Target, ribonuclease VapC: MIAIDTNVLVRFLTQDDPDQARAATNLMNGLGESDPGFVCREVVVELVWVLERAYGFGRSDVARALEGLLSAAEIVVEAADDVGRTAFRYREGGFGFADLMIAAAARRQDAVPLVTFDRKAARIPGVELLTH

Starting nanobody, numbered sequentially along the chain: QVQLQESGGGLVQPGGSLRLSCAASGFTFSDYPMYWVRQAPEKGLEWVSVISSDGSNTYYKDSVKGRFTVSRDNAKNTLYLQMNSLKPEDAAQYYCARIDLGFGFGGGTFYRGQGTQVTVSS

All structures and binding effects described here are computed rather than measured, so they may be mistaken.

## Variant 1: position 105

The binder's Phe105, in CDR3, rests against the target's Ala72 and Glu74. What does methionine in place of Phe105 do?

Prediction: Computed binding goes up sharply, and this variant becomes the baseline, the design on which further mutations are made. Met105 keeps both contacts and adds the target's Met28 and Ile75, while the binder's Phe103 shifts from target Ala65 to Gly68. A flexible, unbranched side chain probably fits this largely nonpolar patch better than a rigid ring.

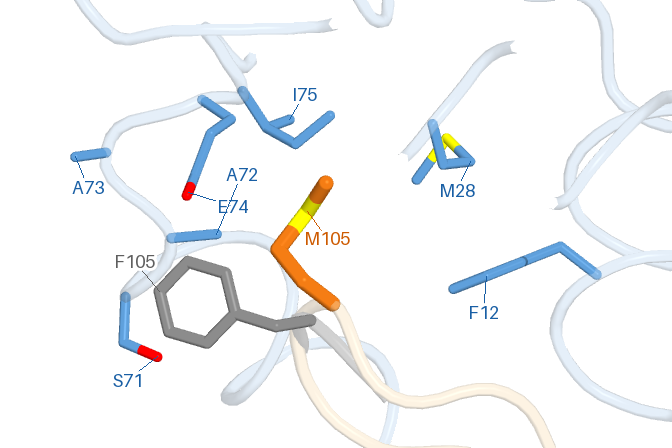
Methionine (orange) in place of Phe105 (gray), with target residues including Met28, Ala72, Glu74 and Ile75 in blue. Throughout, dashed lines are the polar contacts of just the one model drawn; the text follows the consensus of the predictions, so the two can differ.

## Variant 2: position 103

Phe103 in CDR3 lies against Arg64 and Gly68 on a target helix. How does tyrosine in place of Phe103 fare?

Prediction: The mutation is predicted to be harmless but brings no gain, so Phe103 stays. Tyrosine touches the same residues, suggesting that the ring makes the contact and the hydroxyl adds little.

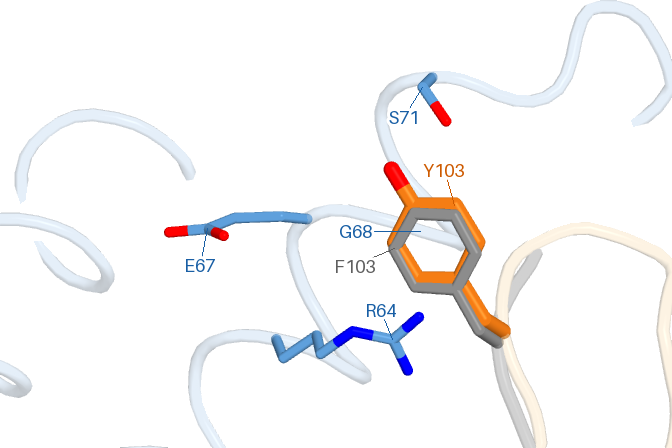
Tyrosine in place of Phe103, beside target Arg64, Glu67, Gly68 and Ser71.

## Variant 3: position 52

Ser52 in CDR2 only grazes the target's Gly56. What follows from asparagine in place of Ser52?

Prediction: This variant is predicted to bind better, and Asn52 joins the baseline. Its contact with Gly56 is just as faint, so the contacts do not explain the gain.

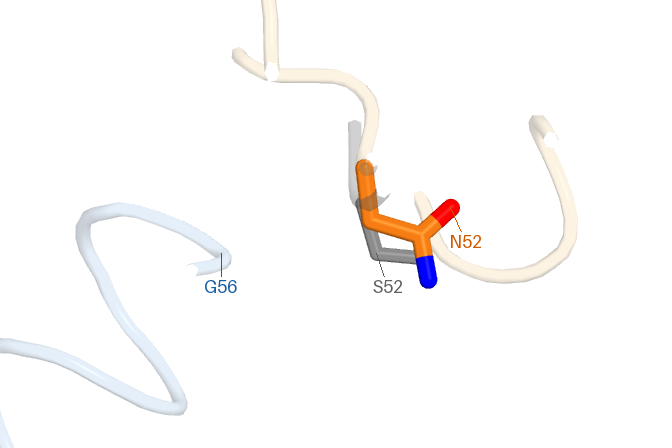
Asparagine in place of Ser52, near target Gly56.

## Variant 4: position 35

Tyr35 in CDR1 leans on the target's Tyr55 and hydrogen-bonds to its backbone. What happens with leucine in place of Tyr35?

Prediction: The modelled interface deteriorates, and Tyr35 is kept. Leucine still touches Tyr55, but the hydrogen bond is gone and several CDR3 contacts rearrange. The missing hydroxyl is a likely cause.

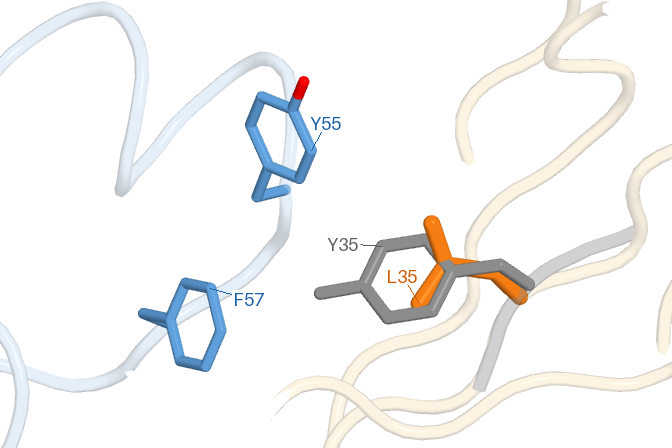
Leucine in place of Tyr35, with target Tyr55 and Phe57.

## Variant 5: position 105

The binder's Met105 contacts target Met28, Ala72, Glu74 and Ile75. With Asn52 now in the binder, what does phenylalanine in place of Met105 do?

Prediction: Computed binding goes down, so Met105 stays. The ring leaves those partners for the target's Asn29, again suggesting that it fits the patch less easily.

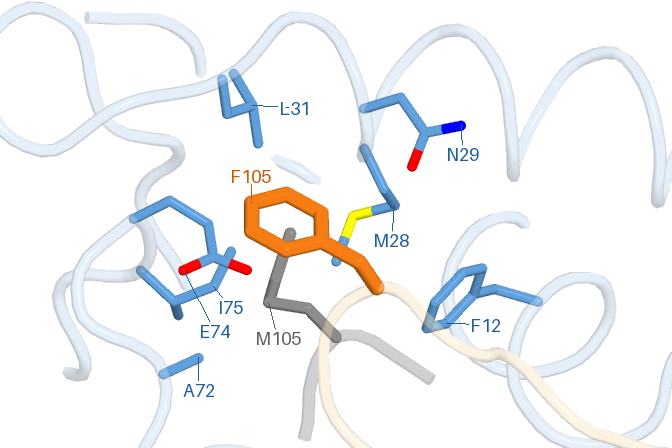
Phenylalanine in place of Met105, near target Met28, Asn29, Ala72, Glu74 and Ile75.

## Variant 6: position 33

Pro33 in CDR1 sits against the target's Gly56 and Phe57. What is the effect of tyrosine in place of Pro33?

Prediction: The mutation is predicted to be harmful and is dropped. Tyrosine keeps both contacts and even adds a hydrogen bond to the backbone of target Gly58, so the contacts do not account for the loss. Proline's rigidity may help shape CDR1.

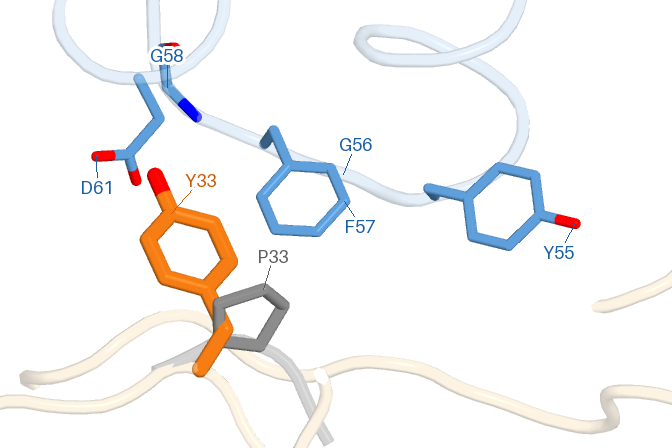
Tyrosine in place of Pro33, beside target Gly56, Phe57 and Gly58.

## Variant 7: positions 50 and 103

Val50 in CDR2 brushes target Ala54 and Tyr55, while the binder's Phe103 meets target Arg64 and Gly68. What comes of phenylalanine in place of Val50 together with histidine in place of Phe103?

Prediction: This variant is predicted to bind far worse, and the baseline stands. The binder cannot be placed reliably on the target. Crowding at position 50 or a more polar ring at 103 could be responsible, but their effects cannot be separated.

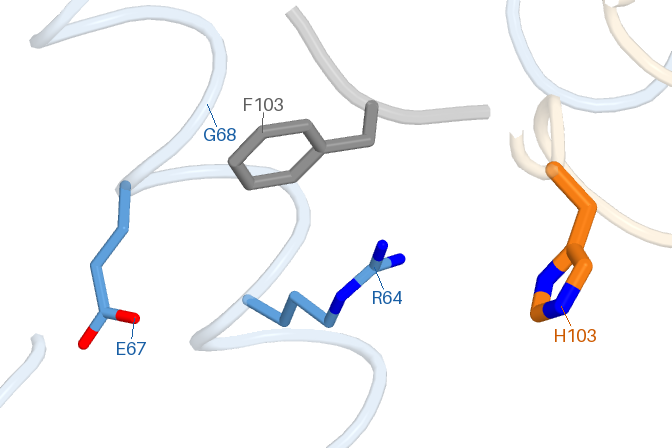
Histidine in place of Phe103, overlaid on the baseline's pose near target Arg64, Glu67 and Gly68.

## Variant 8: position 110

Phe110 in CDR3 covers Gln15 and Asp16 on a target loop. How does methionine in place of Phe110 compare?

Prediction: Computed binding goes down steeply, and Phe110 remains. Methionine holds only Asp16, and the binder's Met105 loses target Met28, Ala72 and Glu74. The broad ring may steady the rest of CDR3.

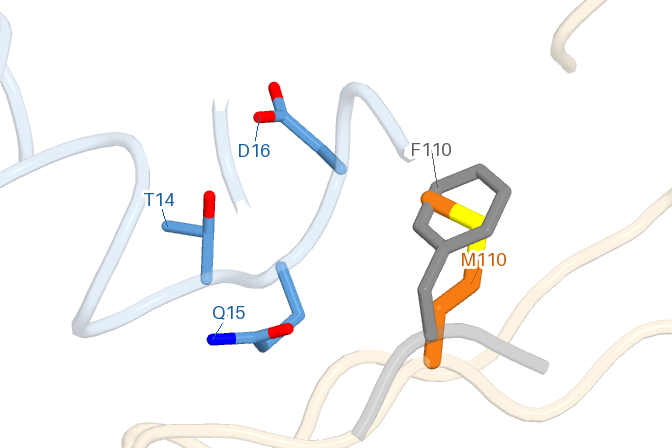
Methionine in place of Phe110, with target Thr14, Gln15 and Asp16.

## Variant 9: positions 100 and 104

In CDR3, Asp100 lightly touches target Leu13, and Gly104 skims target Phe12, Gly68 and Leu69. What about glutamate in place of Asp100 plus isoleucine in place of Gly104?

Prediction: The modelled interface deteriorates greatly, and neither mutation is kept. Glu100 still grazes Leu13, Ile104 finds no lasting partner, and the binder shifts on the target. Bulk at 104 may distort the loop, though neither mutation is tested alone.

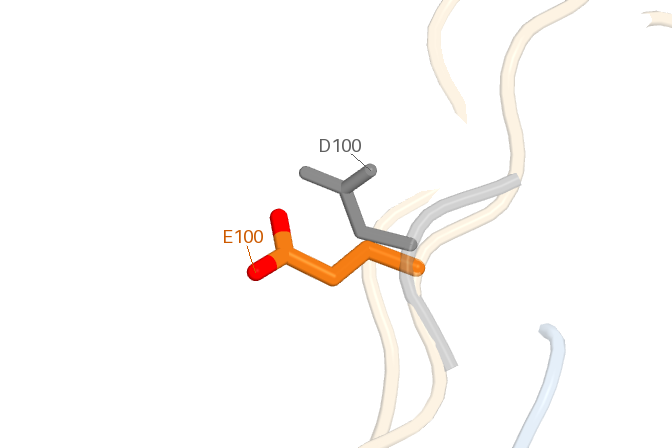
Glutamate in place of Asp100, with no target residue near enough to be drawn.

## Variant 10: position 108

The backbone of Gly108 in CDR3 hydrogen-bonds to the backbone of target Phe12 and Leu13. What does asparagine in place of Gly108 do?

Prediction: The mutation is predicted to be very harmful, so Gly108 stays. No dependable bound arrangement emerges. Such close pairing of backbones probably leaves little room for a side chain, or needs a bend that glycine adopts most easily.

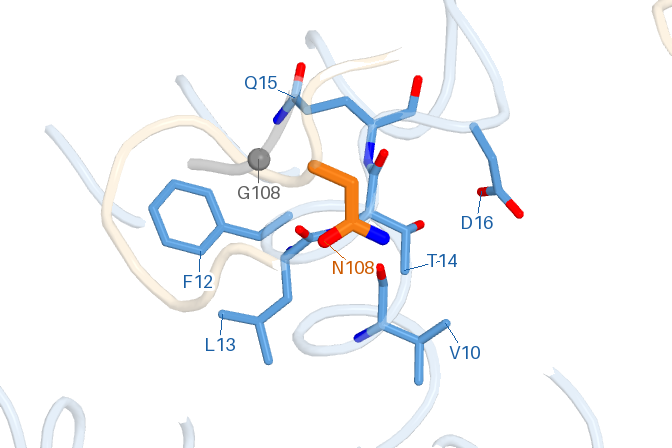
Asparagine in place of Gly108, overlaid on the baseline's pose beside target Phe12, Leu13, Thr14 and Gln15.

## Variant 11: positions 33 and 108

The binder's Pro33 touches target Gly56 and Phe57, and its Gly108 pairs with the backbone of target Phe12 and Leu13. How do threonine in place of Pro33 and leucine in place of Gly108 fare together?

Prediction: Computed binding goes down a long way, leaving the baseline unchanged. The binder's position becomes uncertain. Losing Gly108 could be enough, as the asparagine variant suggests, although Thr33 may contribute.

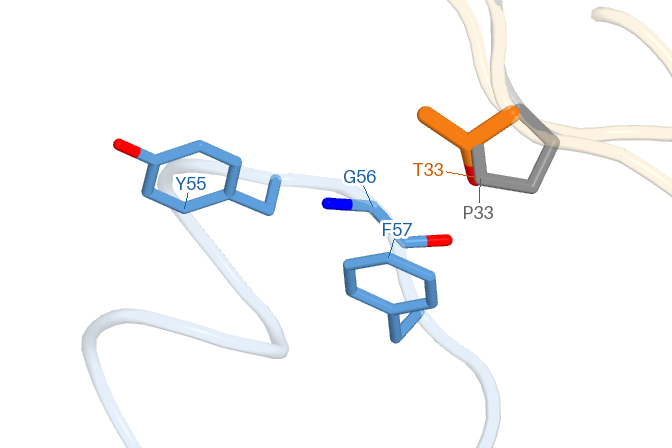
Threonine in place of Pro33, overlaid on the baseline's pose near target Tyr55, Gly56 and Phe57.

## Variant 12: position 105

The binder's Met105 spans target Met28, Ala72, Glu74 and Ile75. What changes with leucine in place of Met105?

Prediction: The variant is predicted to bind worse and is set aside. Leucine loses Met28 while keeping the other partners. It is also hydrophobic, but its shorter, branched shape seems to lack methionine's reach.

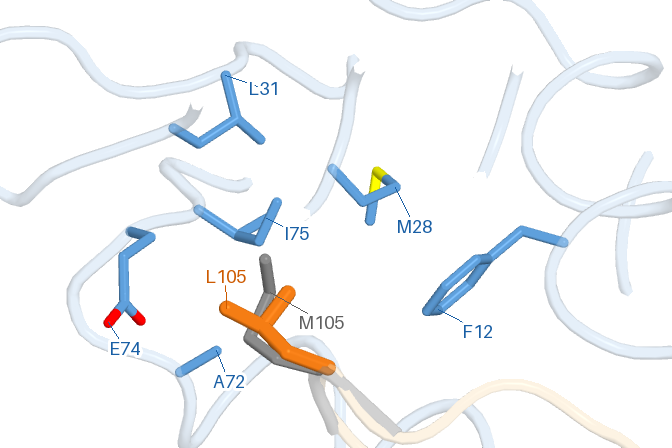
Leucine in place of Met105, among target Met28, Ala72, Glu74 and Ile75.

## Variant 13: position 110

The ring of the binder's Phe110 lies across target Gln15 and Asp16. What results from asparagine in place of Phe110?

Prediction: The modelled interface deteriorates severely, so Phe110 is retained. Asparagine touches only Gln15, and contacts shift elsewhere in CDR3. Although both target residues are polar, this result and the methionine one suggest that they suit a flat ring wide enough to cover both.

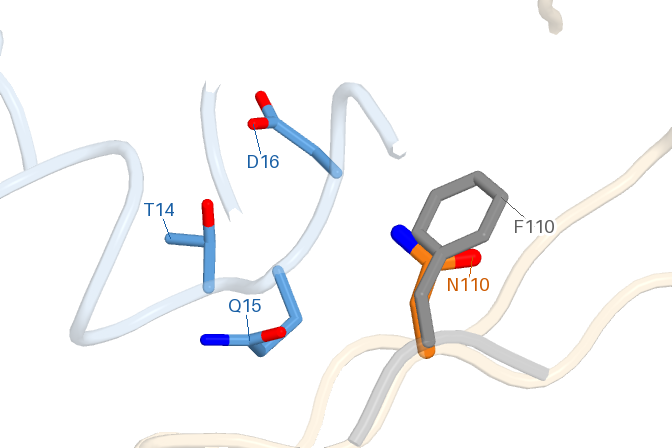
Asparagine in place of Phe110, beside target Thr14, Gln15 and Asp16.

## Variant 14: positions 50 and 103

The binder's Val50 just reaches target Ala54 and Tyr55, and its Phe103 rests on target Arg64 and Gly68. What happens with leucine in place of Val50 and serine in place of Phe103?

Prediction: The pair is predicted to be highly harmful and is not carried forward. No trustworthy complex is obtained. As in variant 7, a larger residue at 50 accompanies a more polar one at 103, and either could be at fault.

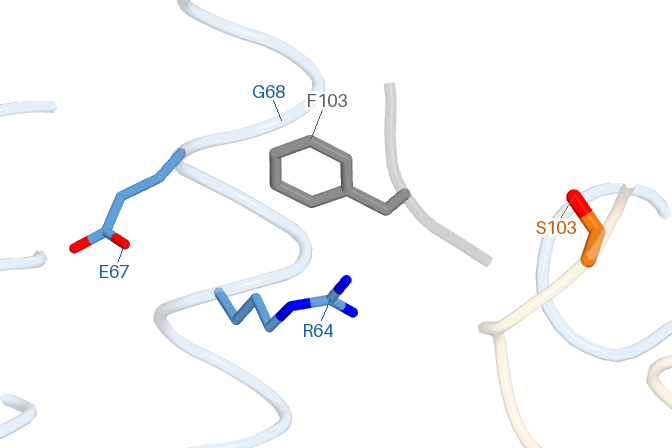
Serine in place of Phe103, overlaid on the baseline's pose with target Arg64, Glu67 and Gly68.

## Variant 15: positions 35 and 107

The binder's Tyr35 contacts target Tyr55 and bonds to its backbone, while Gly107 in CDR3 grazes target Phe12 and Gln15. What do methionine in place of Tyr35 and isoleucine in place of Gly107 do?

Prediction: Computed binding goes down heavily, and both mutations are discarded. Met35 leaves Tyr55 for target Asp16, while Ile107 settles against target Phe12, Gln15 and Thr25. The lost hydrogen bond plausibly matters, as with leucine at 35, but isoleucine's share is unknown.

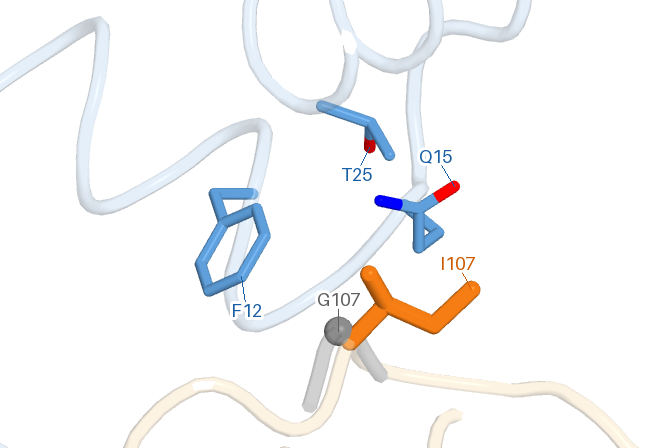
Isoleucine in place of Gly107, with target Phe12, Gln15 and Thr25.

## Variant 16: positions 57 and 107

Asn57 in CDR2 has no consistent target partner, and the binder's Gly107 only skims target Phe12 and Gln15. What comes of glutamate in place of Asn57 with arginine in place of Gly107?

Prediction: The modelled interface improves, and both mutations enter the baseline. Arg107 lies against Phe12 and Gln15, Glu57 still lacks a partner, and the binder's Gly108 loses its hydrogen bond to target Leu13. Arginine's long side chain may add useful packing, but neither mutation can be credited alone.

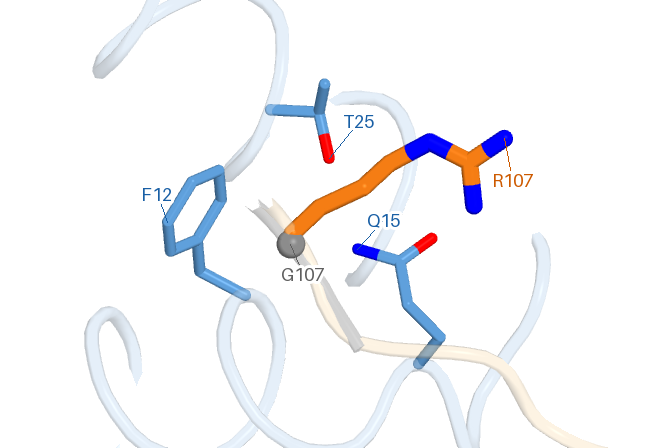
Arginine in place of Gly107, near target Phe12, Gln15 and Thr25.

## What this target wants from a binder

The best design overall carries Asn52, Glu57, Met105 and Arg107. Its interface is modelled with confidence, and it is predicted to bind far better than the starting nanobody.

Its sequence: QVQLQESGGGLVQPGGSLRLSCAASGFTFSDYPMYWVRQAPEKGLEWVSVINSDGSETYYKDSVKGRFTVSRDNAKNTLYLQMNSLKPEDAAQYYCARIDLGFGMGRGTFYRGQGTQVTVSS

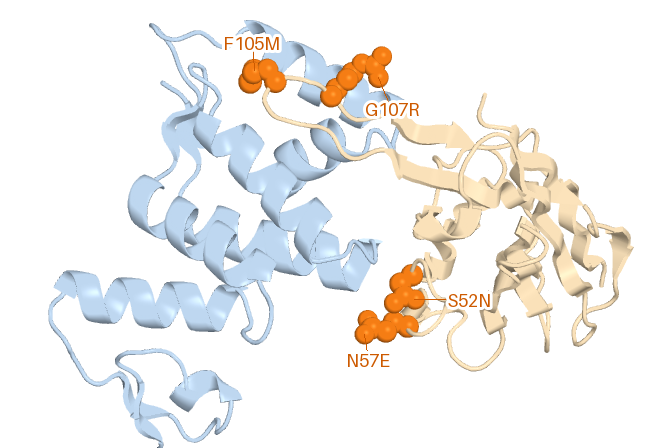
The whole final complex, with the target in pale blue, the binder in pale orange and side chains that differ from the start as orange spheres.

The predictions favor an interface carried mainly by CDR3. The binder's Ile99 and Leu101 cover a largely hydrophobic surface that includes target Leu13, Leu51, Tyr55 and Phe57, while its Gly102 and Gly108 pair with the target backbone at Leu13 and Phe12, respectively. Among the residues tried, the models prefer flexible methionine at 105, phenylalanine or tyrosine at 103, and a broad phenylalanine ring at 110.

Outside CDR3, they favor proline at binder position 33, a hydrogen-bonding tyrosine at 35 and asparagine at 52. Glutamate at 57 and arginine at 107 are supported only as a pair.

The predictions argue against adding a side chain at 108, removing the ring at 35 or 110, or putting a rigid or branched residue at 105. Bulk at 50 or 104 and small or strongly polar residues at 103 also look risky, though that evidence comes only from paired mutations.